Researcher: The target is an Enterococcus NTP pyrophosphohydrolase, or possibly one domain of it: METRDISYTLNGVTIKVRSCGFLINDEMILVHKKKYDDFYALVGGNVKLGESTEEAIHREFGEELNISIEIKQLIWVVENFYTYDSKKVHEFMFVYLIDSNNELPTETFEMNSNIFSWFSKS

The starting binder is a nanobody, numbered sequentially along its chain: EVQLVESGGGVVQPGGSLRLSCAASGSISGINFMAWYRQAPGKQRELVALISISGFAYSADSVKGRFTISRVNAKDTVYLQMNSLRPEDTALYYCYMVQQEGRRLEPYWGQGTLVTVSS

Predicted structure:
């Protein structure tokens, strides 16, 4: 089966859809970065062709953290404009308030080539 | 590149009210949430409330029903209305902002404003 991210370039602009989880645990917000990136982001990833944004967030948390989640509500849909690898990106971000069905470490940890940490931890 | 300036702290009697303000300036993105944290002497800093740019709000159980967070996006300003204040609400209150800057999620802290609830 062929699975592709929603990623389409027209007139020098790449359109993407990202689904993210807003997880608050012990008054901290879960964030991640890929092992070789120098920045953190909300946990999530690109939505695939034919996949709903809810399916995507369940899949991403399963893949990256080996956990299941409960979606509580869609808290916002935003447009994120940036340049990456010399291409302009127009990204639609779906952000869901979620709970984890599994316990997570309370300190910075690594799993599946991602480093996970907690804002607002200093 | 973001600066957060709190105001509105002070001394108030138990049962009183205060309204805190925090103005953000600098390079503000359209993708952010702002929050209030507090730290009482000898205690860990704790989340009080947060609000996203789209208006989604969350409050800690300890302040639900007494504190209300709101924001005015045209001013990049967040407010905390504190009612029915108790001595245990005495703390240094910090403005906090997290915004999406391209692919990056960046946190920012204010310097804090002191709230003292005492007779």

Where does it sit?

Modeller: Mostly on the target's strands, covering Phe22, Ile75, Trp76, Val78 and Phe119, while CDR3 reaches the target loop around Asp38 and Phe39. Structures and effects here are computed, not measured, with each effect drawn from comparing predicted interfaces. Every trial is judged against the reference, the best design so far.

Researcher: What does the first trial, F56Y with R104H, do?

Modeller: Predicted binding is far weaker. In the reference, Phe56 in CDR2 rests on target Ile75 and Leu97, and Arg104 in CDR3 forms a salt bridge with target Asp38. The variant has no reliable placement, so its contacts are unknown.

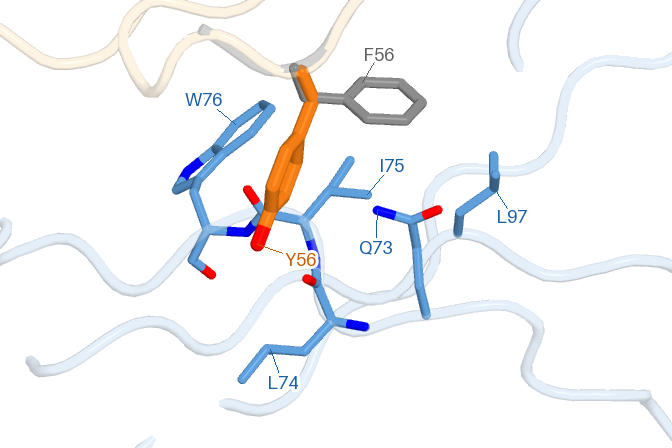
F56Y is overlaid on the earlier pose near target Ile75 and Leu97, with the old side chain gray, the new orange and target residues blue. In every panel, a dashed line is a polar contact in that particular model; a bond that most other predictions lack is treated as absent in the text.

Researcher: And L50V, F56L and R104T?

Modeller: They are expected to reduce affinity. The binder shifts, and position 50 in CDR2 trades target Phe22 for Ile75. Leu56 keeps target Ile75 but loses Leu97, and Thr104 holds nothing consistently. The smaller side chains probably cover less surface.

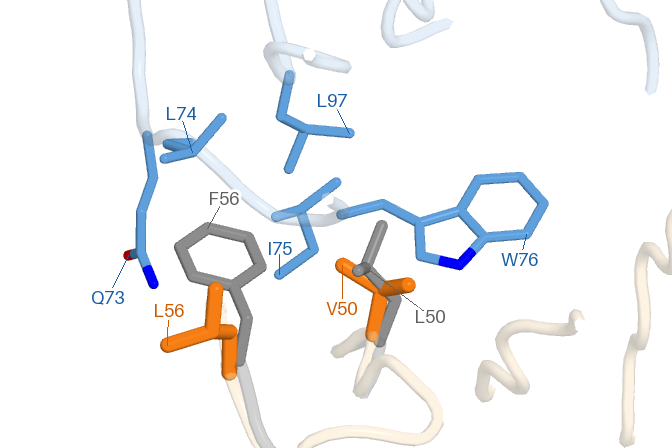
F56L and L50V appear near target Ile75 and Leu97, with the old binder overlaid on the new pose.

Researcher: What about F33V, L50E and Y96E?

Modeller: Predicted binding is much weaker, with no dependable pose. Originally, Phe33 in CDR1 and Leu50 both touch target Phe22, and Tyr96 in CDR3 touches target Ser120. Shrinking one side chain and charging another plausibly disrupts the nonpolar patch around target Phe22.

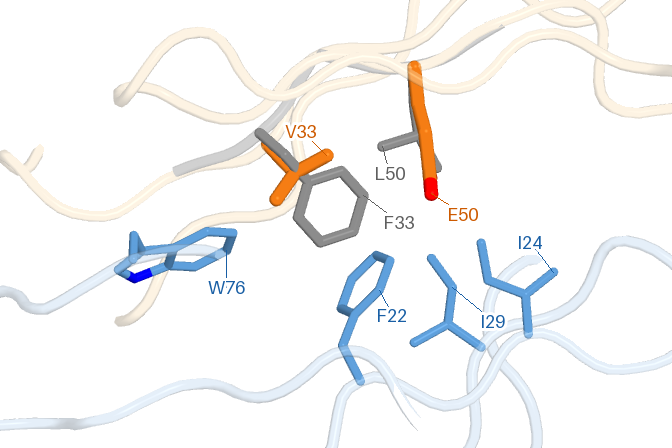
L50E and F33V are overlaid on the earlier pose near target Phe22 and Ile29.

Researcher: How do F33L and Q99E fare?

Modeller: They are expected to enhance affinity, and this becomes the reference. Phe33 lay against target Phe22 and Ile29, whereas Leu33 meets Phe22, Ile75 and Trp76. The binder shifts, letting Ser52 and Ser54 hydrogen-bond to the target backbone at Ile75 and Val77. Position 99 in CDR3 has no lasting contact either way, so leucine is the likelier cause, though it is not tested alone.

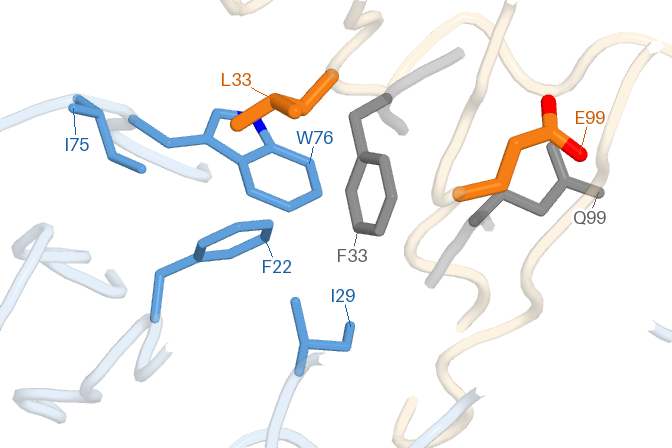
F33L and Q99E are shown with target Phe22, Ile29, Ile75 and Trp76.

Researcher: What happens with N32D and R103K?

Modeller: Predicted binding is weaker. Asn32 in CDR1 only grazes target Trp76. Asp32 presses against it, while neighbouring Leu33 loses target Ile75 and Trp76. In CDR3, Lys103 keeps arginine's contacts with target Phe39 and Tyr82 but drops Tyr84. Either replacement could be responsible.

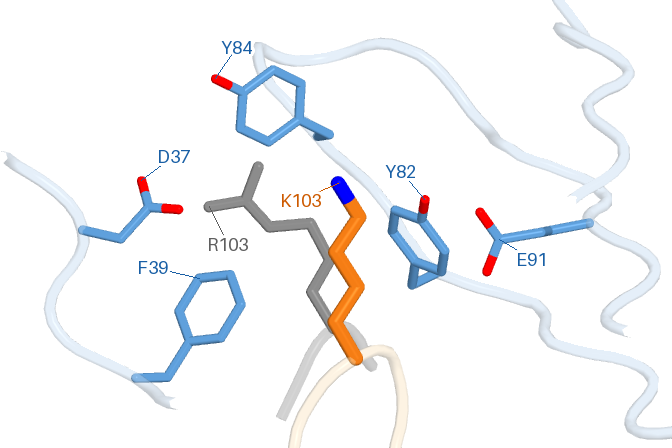
R103K is shown with target Phe39, Tyr82 and Tyr84.

Researcher: And N32R with Y58I?

Modeller: The pair is expected to reduce affinity sharply. Arg32 settles on target Trp76 and Val78, and the binder moves, with Ile31 losing that valine. Tyr58 in CDR2 spanned target Lys72, Gln73 and Leu97, but isoleucine, perhaps too short, keeps none of them.

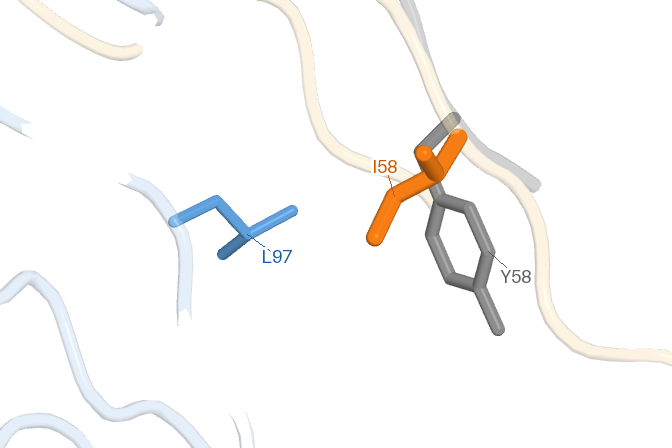
Y58I appears near target Leu97, with the old binder overlaid on the new pose.

Researcher: What of L33F, I53T and E99Q?

Modeller: Predicted binding is about unchanged, so the reference stays. Phe33 returns to target Phe22 and Ile29, and Gln99 remains unengaged. In CDR2, Thr53 hydrogen-bonds to target Trp76, which isoleucine merely brushed. This is the starting design plus I53T, yet it matches the improved reference, suggesting that a hydroxyl helps here.

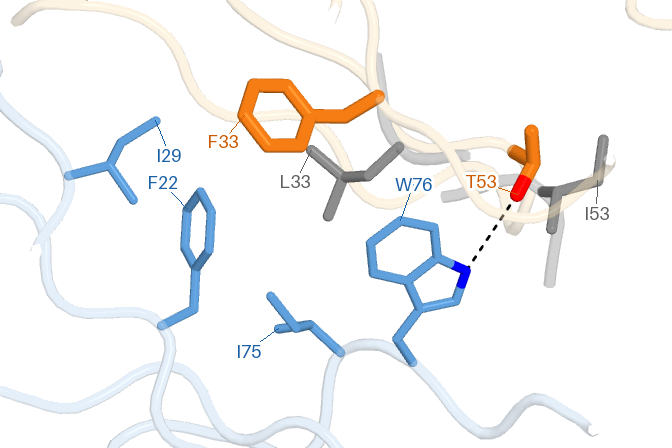
L33F and I53T are shown with target Phe22, Ile29 and Trp76.

Researcher: Suppose L33F comes with N32R?

Modeller: Then predicted binding is far weaker. Arg32 lies on target Val78, and Phe33 gains target Ile29 but loses Ile75. The pose shifts, again parting Ile31 from target Val78. Both trials with Arg32 fare badly, so it may crowd its neighbour out.

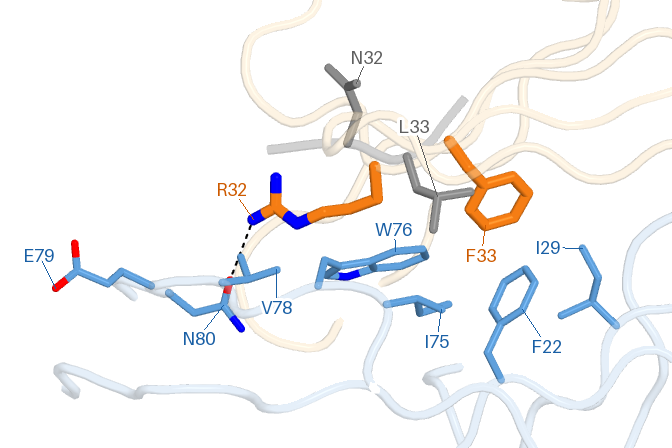
L33F and N32R are shown with target Phe22, Trp76 and Val78.

Researcher: What do I53S and A57T do?

Modeller: They are expected to enhance affinity, and both enter the reference. Like threonine earlier, Ser53 turns a glancing touch on target Trp76 into a hydrogen bond, and Ser54 now nestles against target Val77. Position 57, also in CDR2, bonds through its backbone to target Gln73 before and after. The contacts point to Ser53, but the replacements are not separated.

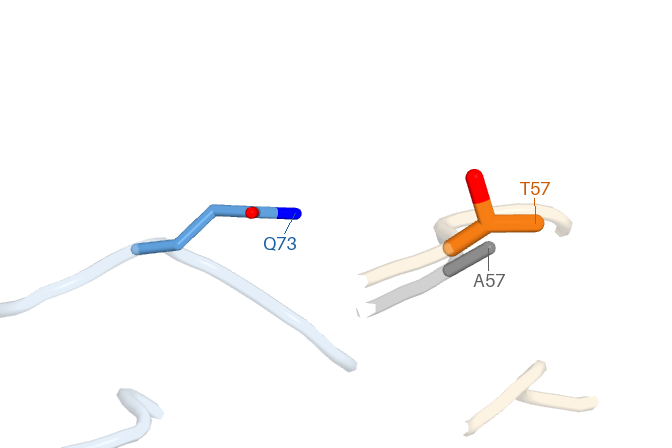
A57T is shown beside target Gln73.

Researcher: And V98L, Q100L and P107E, all in CDR3?

Modeller: Predicted binding is stronger, making this the reference. Val98 touched target Trp76, while the longer Leu98 reaches Phe22 and Phe119. Leu100 keeps target Trp76 and exchanges Met93 for Val78. Glu107 retains proline's contact with target Phe119 and adds a hydrogen bond to the backbone of target Ser120. Better nonpolar coverage and the new bond may both contribute.

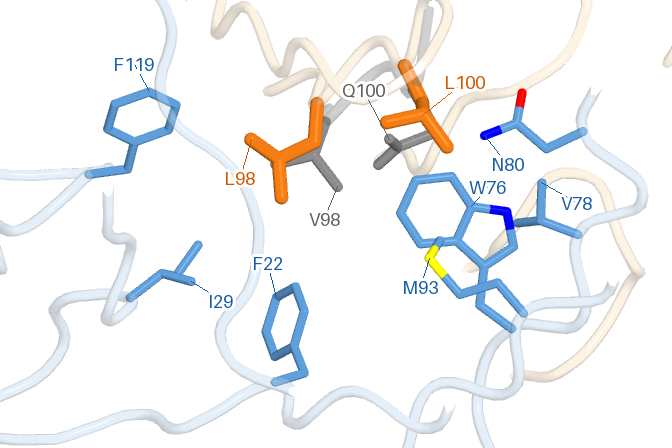
Q100L and V98L are shown with target Phe22, Trp76, Val78 and Phe119.

Researcher: How about L50V with L98R?

Modeller: A large reduction in affinity is expected, and no credible pose emerges. Both leucines lay on target Phe22, with Leu50 also on Ile75 and Leu98 on Phe119. Valine shortens one, and arginine probably brings a poorly accommodated charge into that hydrophobic patch.

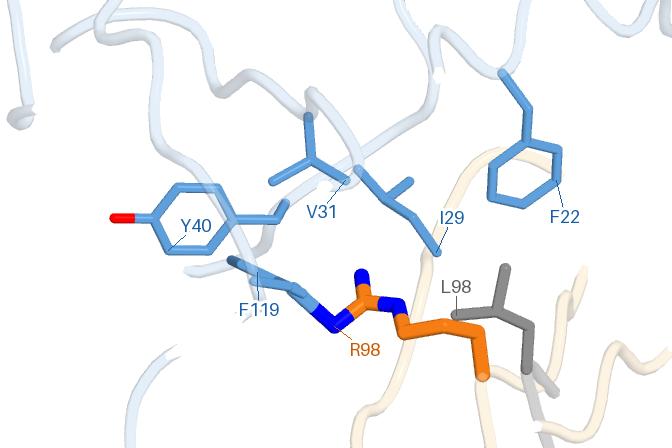
L98R is shown with target Phe22, Ile29 and Phe119.

Researcher: What follows from N32M and R103Y?

Modeller: Predicted binding is much weaker. Met32 reaches target Phe22, Leu42 and Trp76, but Ile31 loses target Trp76 and Val78. Tyr103 keeps target Phe39 and Tyr82 and removes a like-charge approach to target Arg18. That apparent relief cannot explain the loss, so the disturbance of CDR1 is the more visible suspect.

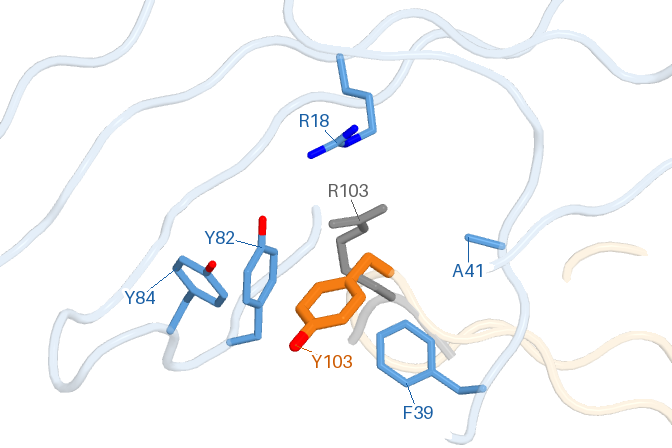
R103Y is shown with target Arg18, Phe39 and Tyr82.

Researcher: And S52L with F56Y?

Modeller: They are expected to reduce affinity greatly. Leu52 touches target Ile75 and Trp76 but cannot make serine's hydrogen bond to the Ile75 backbone. Position 56 leaves target Leu74, Ile75 and Val77 for Gln73 and Leu97. Together these changes seem to loosen CDR2's hold on that strand.

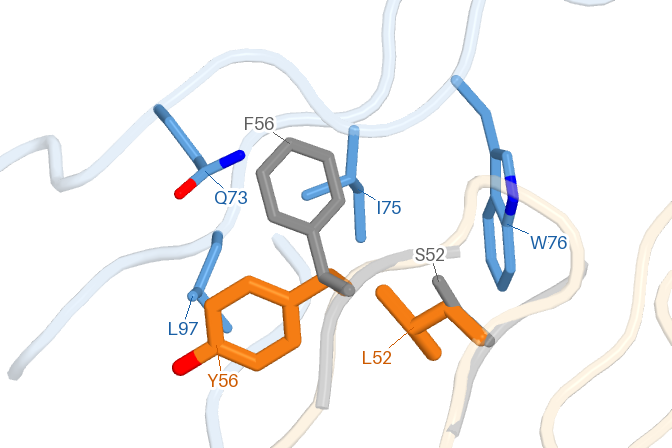
F56Y and S52L appear near target Gln73, Ile75 and Trp76, with the old binder overlaid on the new pose.

Researcher: What about I31T and R104K?

Modeller: Little change in affinity is expected, and neither is kept. Thr31, branched like isoleucine, still sits on target Trp76 and Val78. Lys104 stays on target Phe39 but loses the salt bridge and backbone hydrogen bond to target Asp38, which therefore look dispensable here.

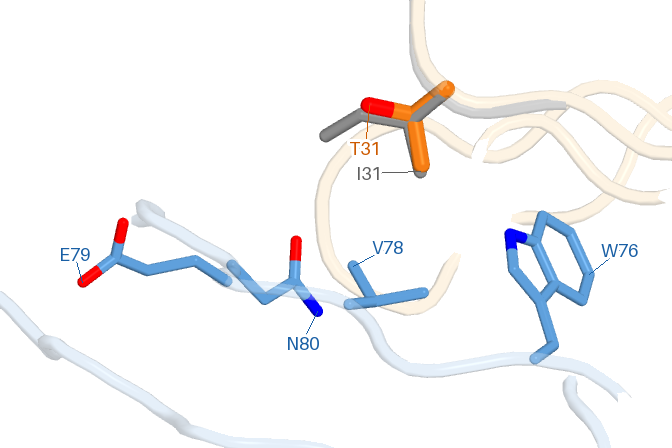
I31T is shown with target Trp76 and Val78.

Researcher: How do L50E, S52N and L98K fare?

Modeller: Predicted binding is far weaker, and the binder finds no convincing position. Charges replace both leucines on target Phe22, and a larger side chain replaces the serine bonded to target Ile75. Burying those charges is probably costly.

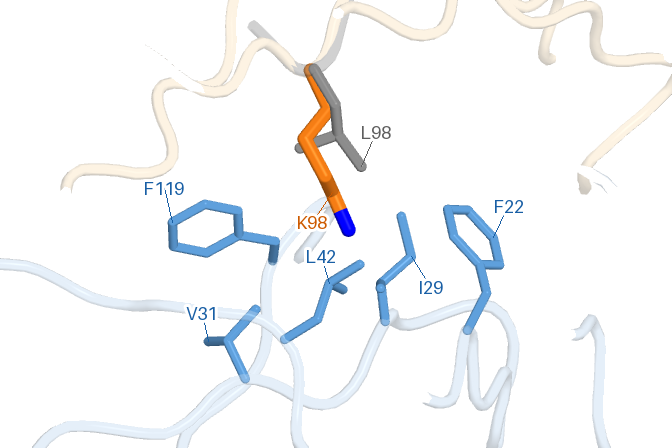
L98K is overlaid on the earlier pose near target Phe22 and Phe119.

Researcher: And L33V, S53G and Y58R?

Modeller: These are expected to reduce affinity substantially. Val33 keeps target Trp76 but loses Phe22, and Gly53 gives up the hydrogen bond to Trp76. Position 58 abandons target Lys72, Gln73 and Leu97 for Ile24 and a salt bridge with target Asp99. That bridge apparently cannot offset the losses.

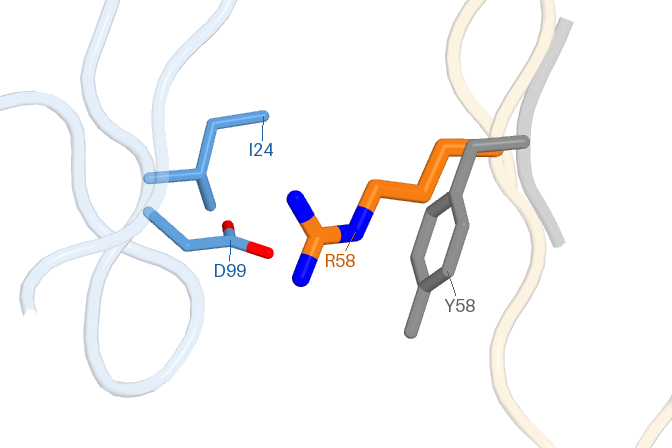
Y58R appears near target Ile24 and Asp99, with the old binder overlaid on the new pose.

Researcher: What do F56Y, L98Y and E107D do?

Modeller: Predicted binding is much weaker. Tyr56 again moves to target Gln73 and Leu97. Tyr98 keeps target Phe22 and Phe119 and adds Ile29, but Leu50 loses Phe22, perhaps through crowding. Asp107 preserves glutamate's contacts, so the tyrosines seem likelier causes.

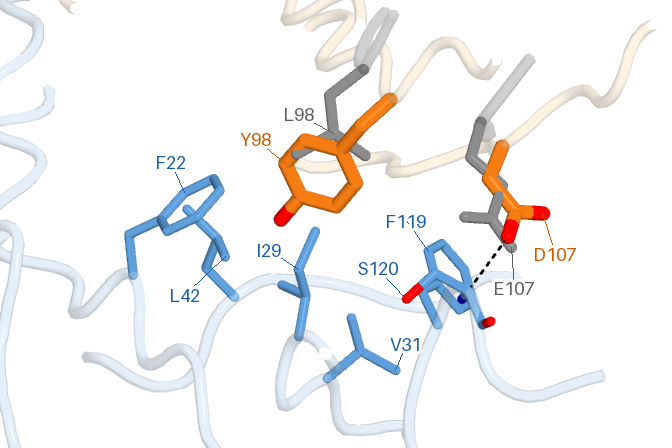
L98Y and E107D are shown with target Phe22, Phe119 and Ser120.

Researcher: Which design is best overall?

Modeller: The one carrying F33L, I53S, A57T, V98L, Q99E, Q100L and P107E. Its interface is confidently modelled, and its predicted binding is far stronger than the start's: EVQLVESGGGVVQPGGSLRLSCAASGSISGINLMAWYRQAPGKQRELVALISSSGFTYSADSVKGRFTISRVNAKDTVYLQMNSLRPEDTALYYCYMLELEGRRLEEYWGQGTLVTVSS

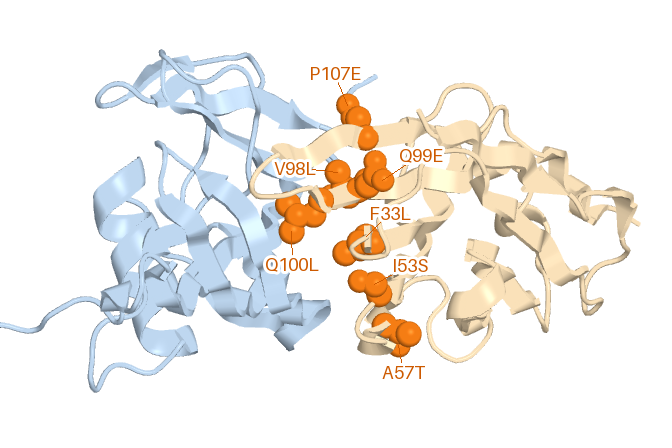
The final complex shows the target in pale blue, the binder in pale orange and side chains differing from the start as orange spheres.

Researcher: So what does this target want?

Modeller: The predictions favor leucines at binder positions 33, 50, 98 and 100, covering target Phe22, Ile75, Trp76, Val78 and Phe119. Along the target strand from Lys72 to Val77, they favor small hydroxyl side chains at binder positions 52 to 54, with Phe56 and Tyr58 alongside. Binder Glu107 adds a hydrogen bond at target Ser120, while Thr31 and Lys104 appear tolerated.

They disfavor charges at binder positions 50 and 98, valine at 33 or 50, tyrosine at 56, and every replacement tried for Asn32 or Arg103. Because these replacements come in combinations, each individual preference remains an inference.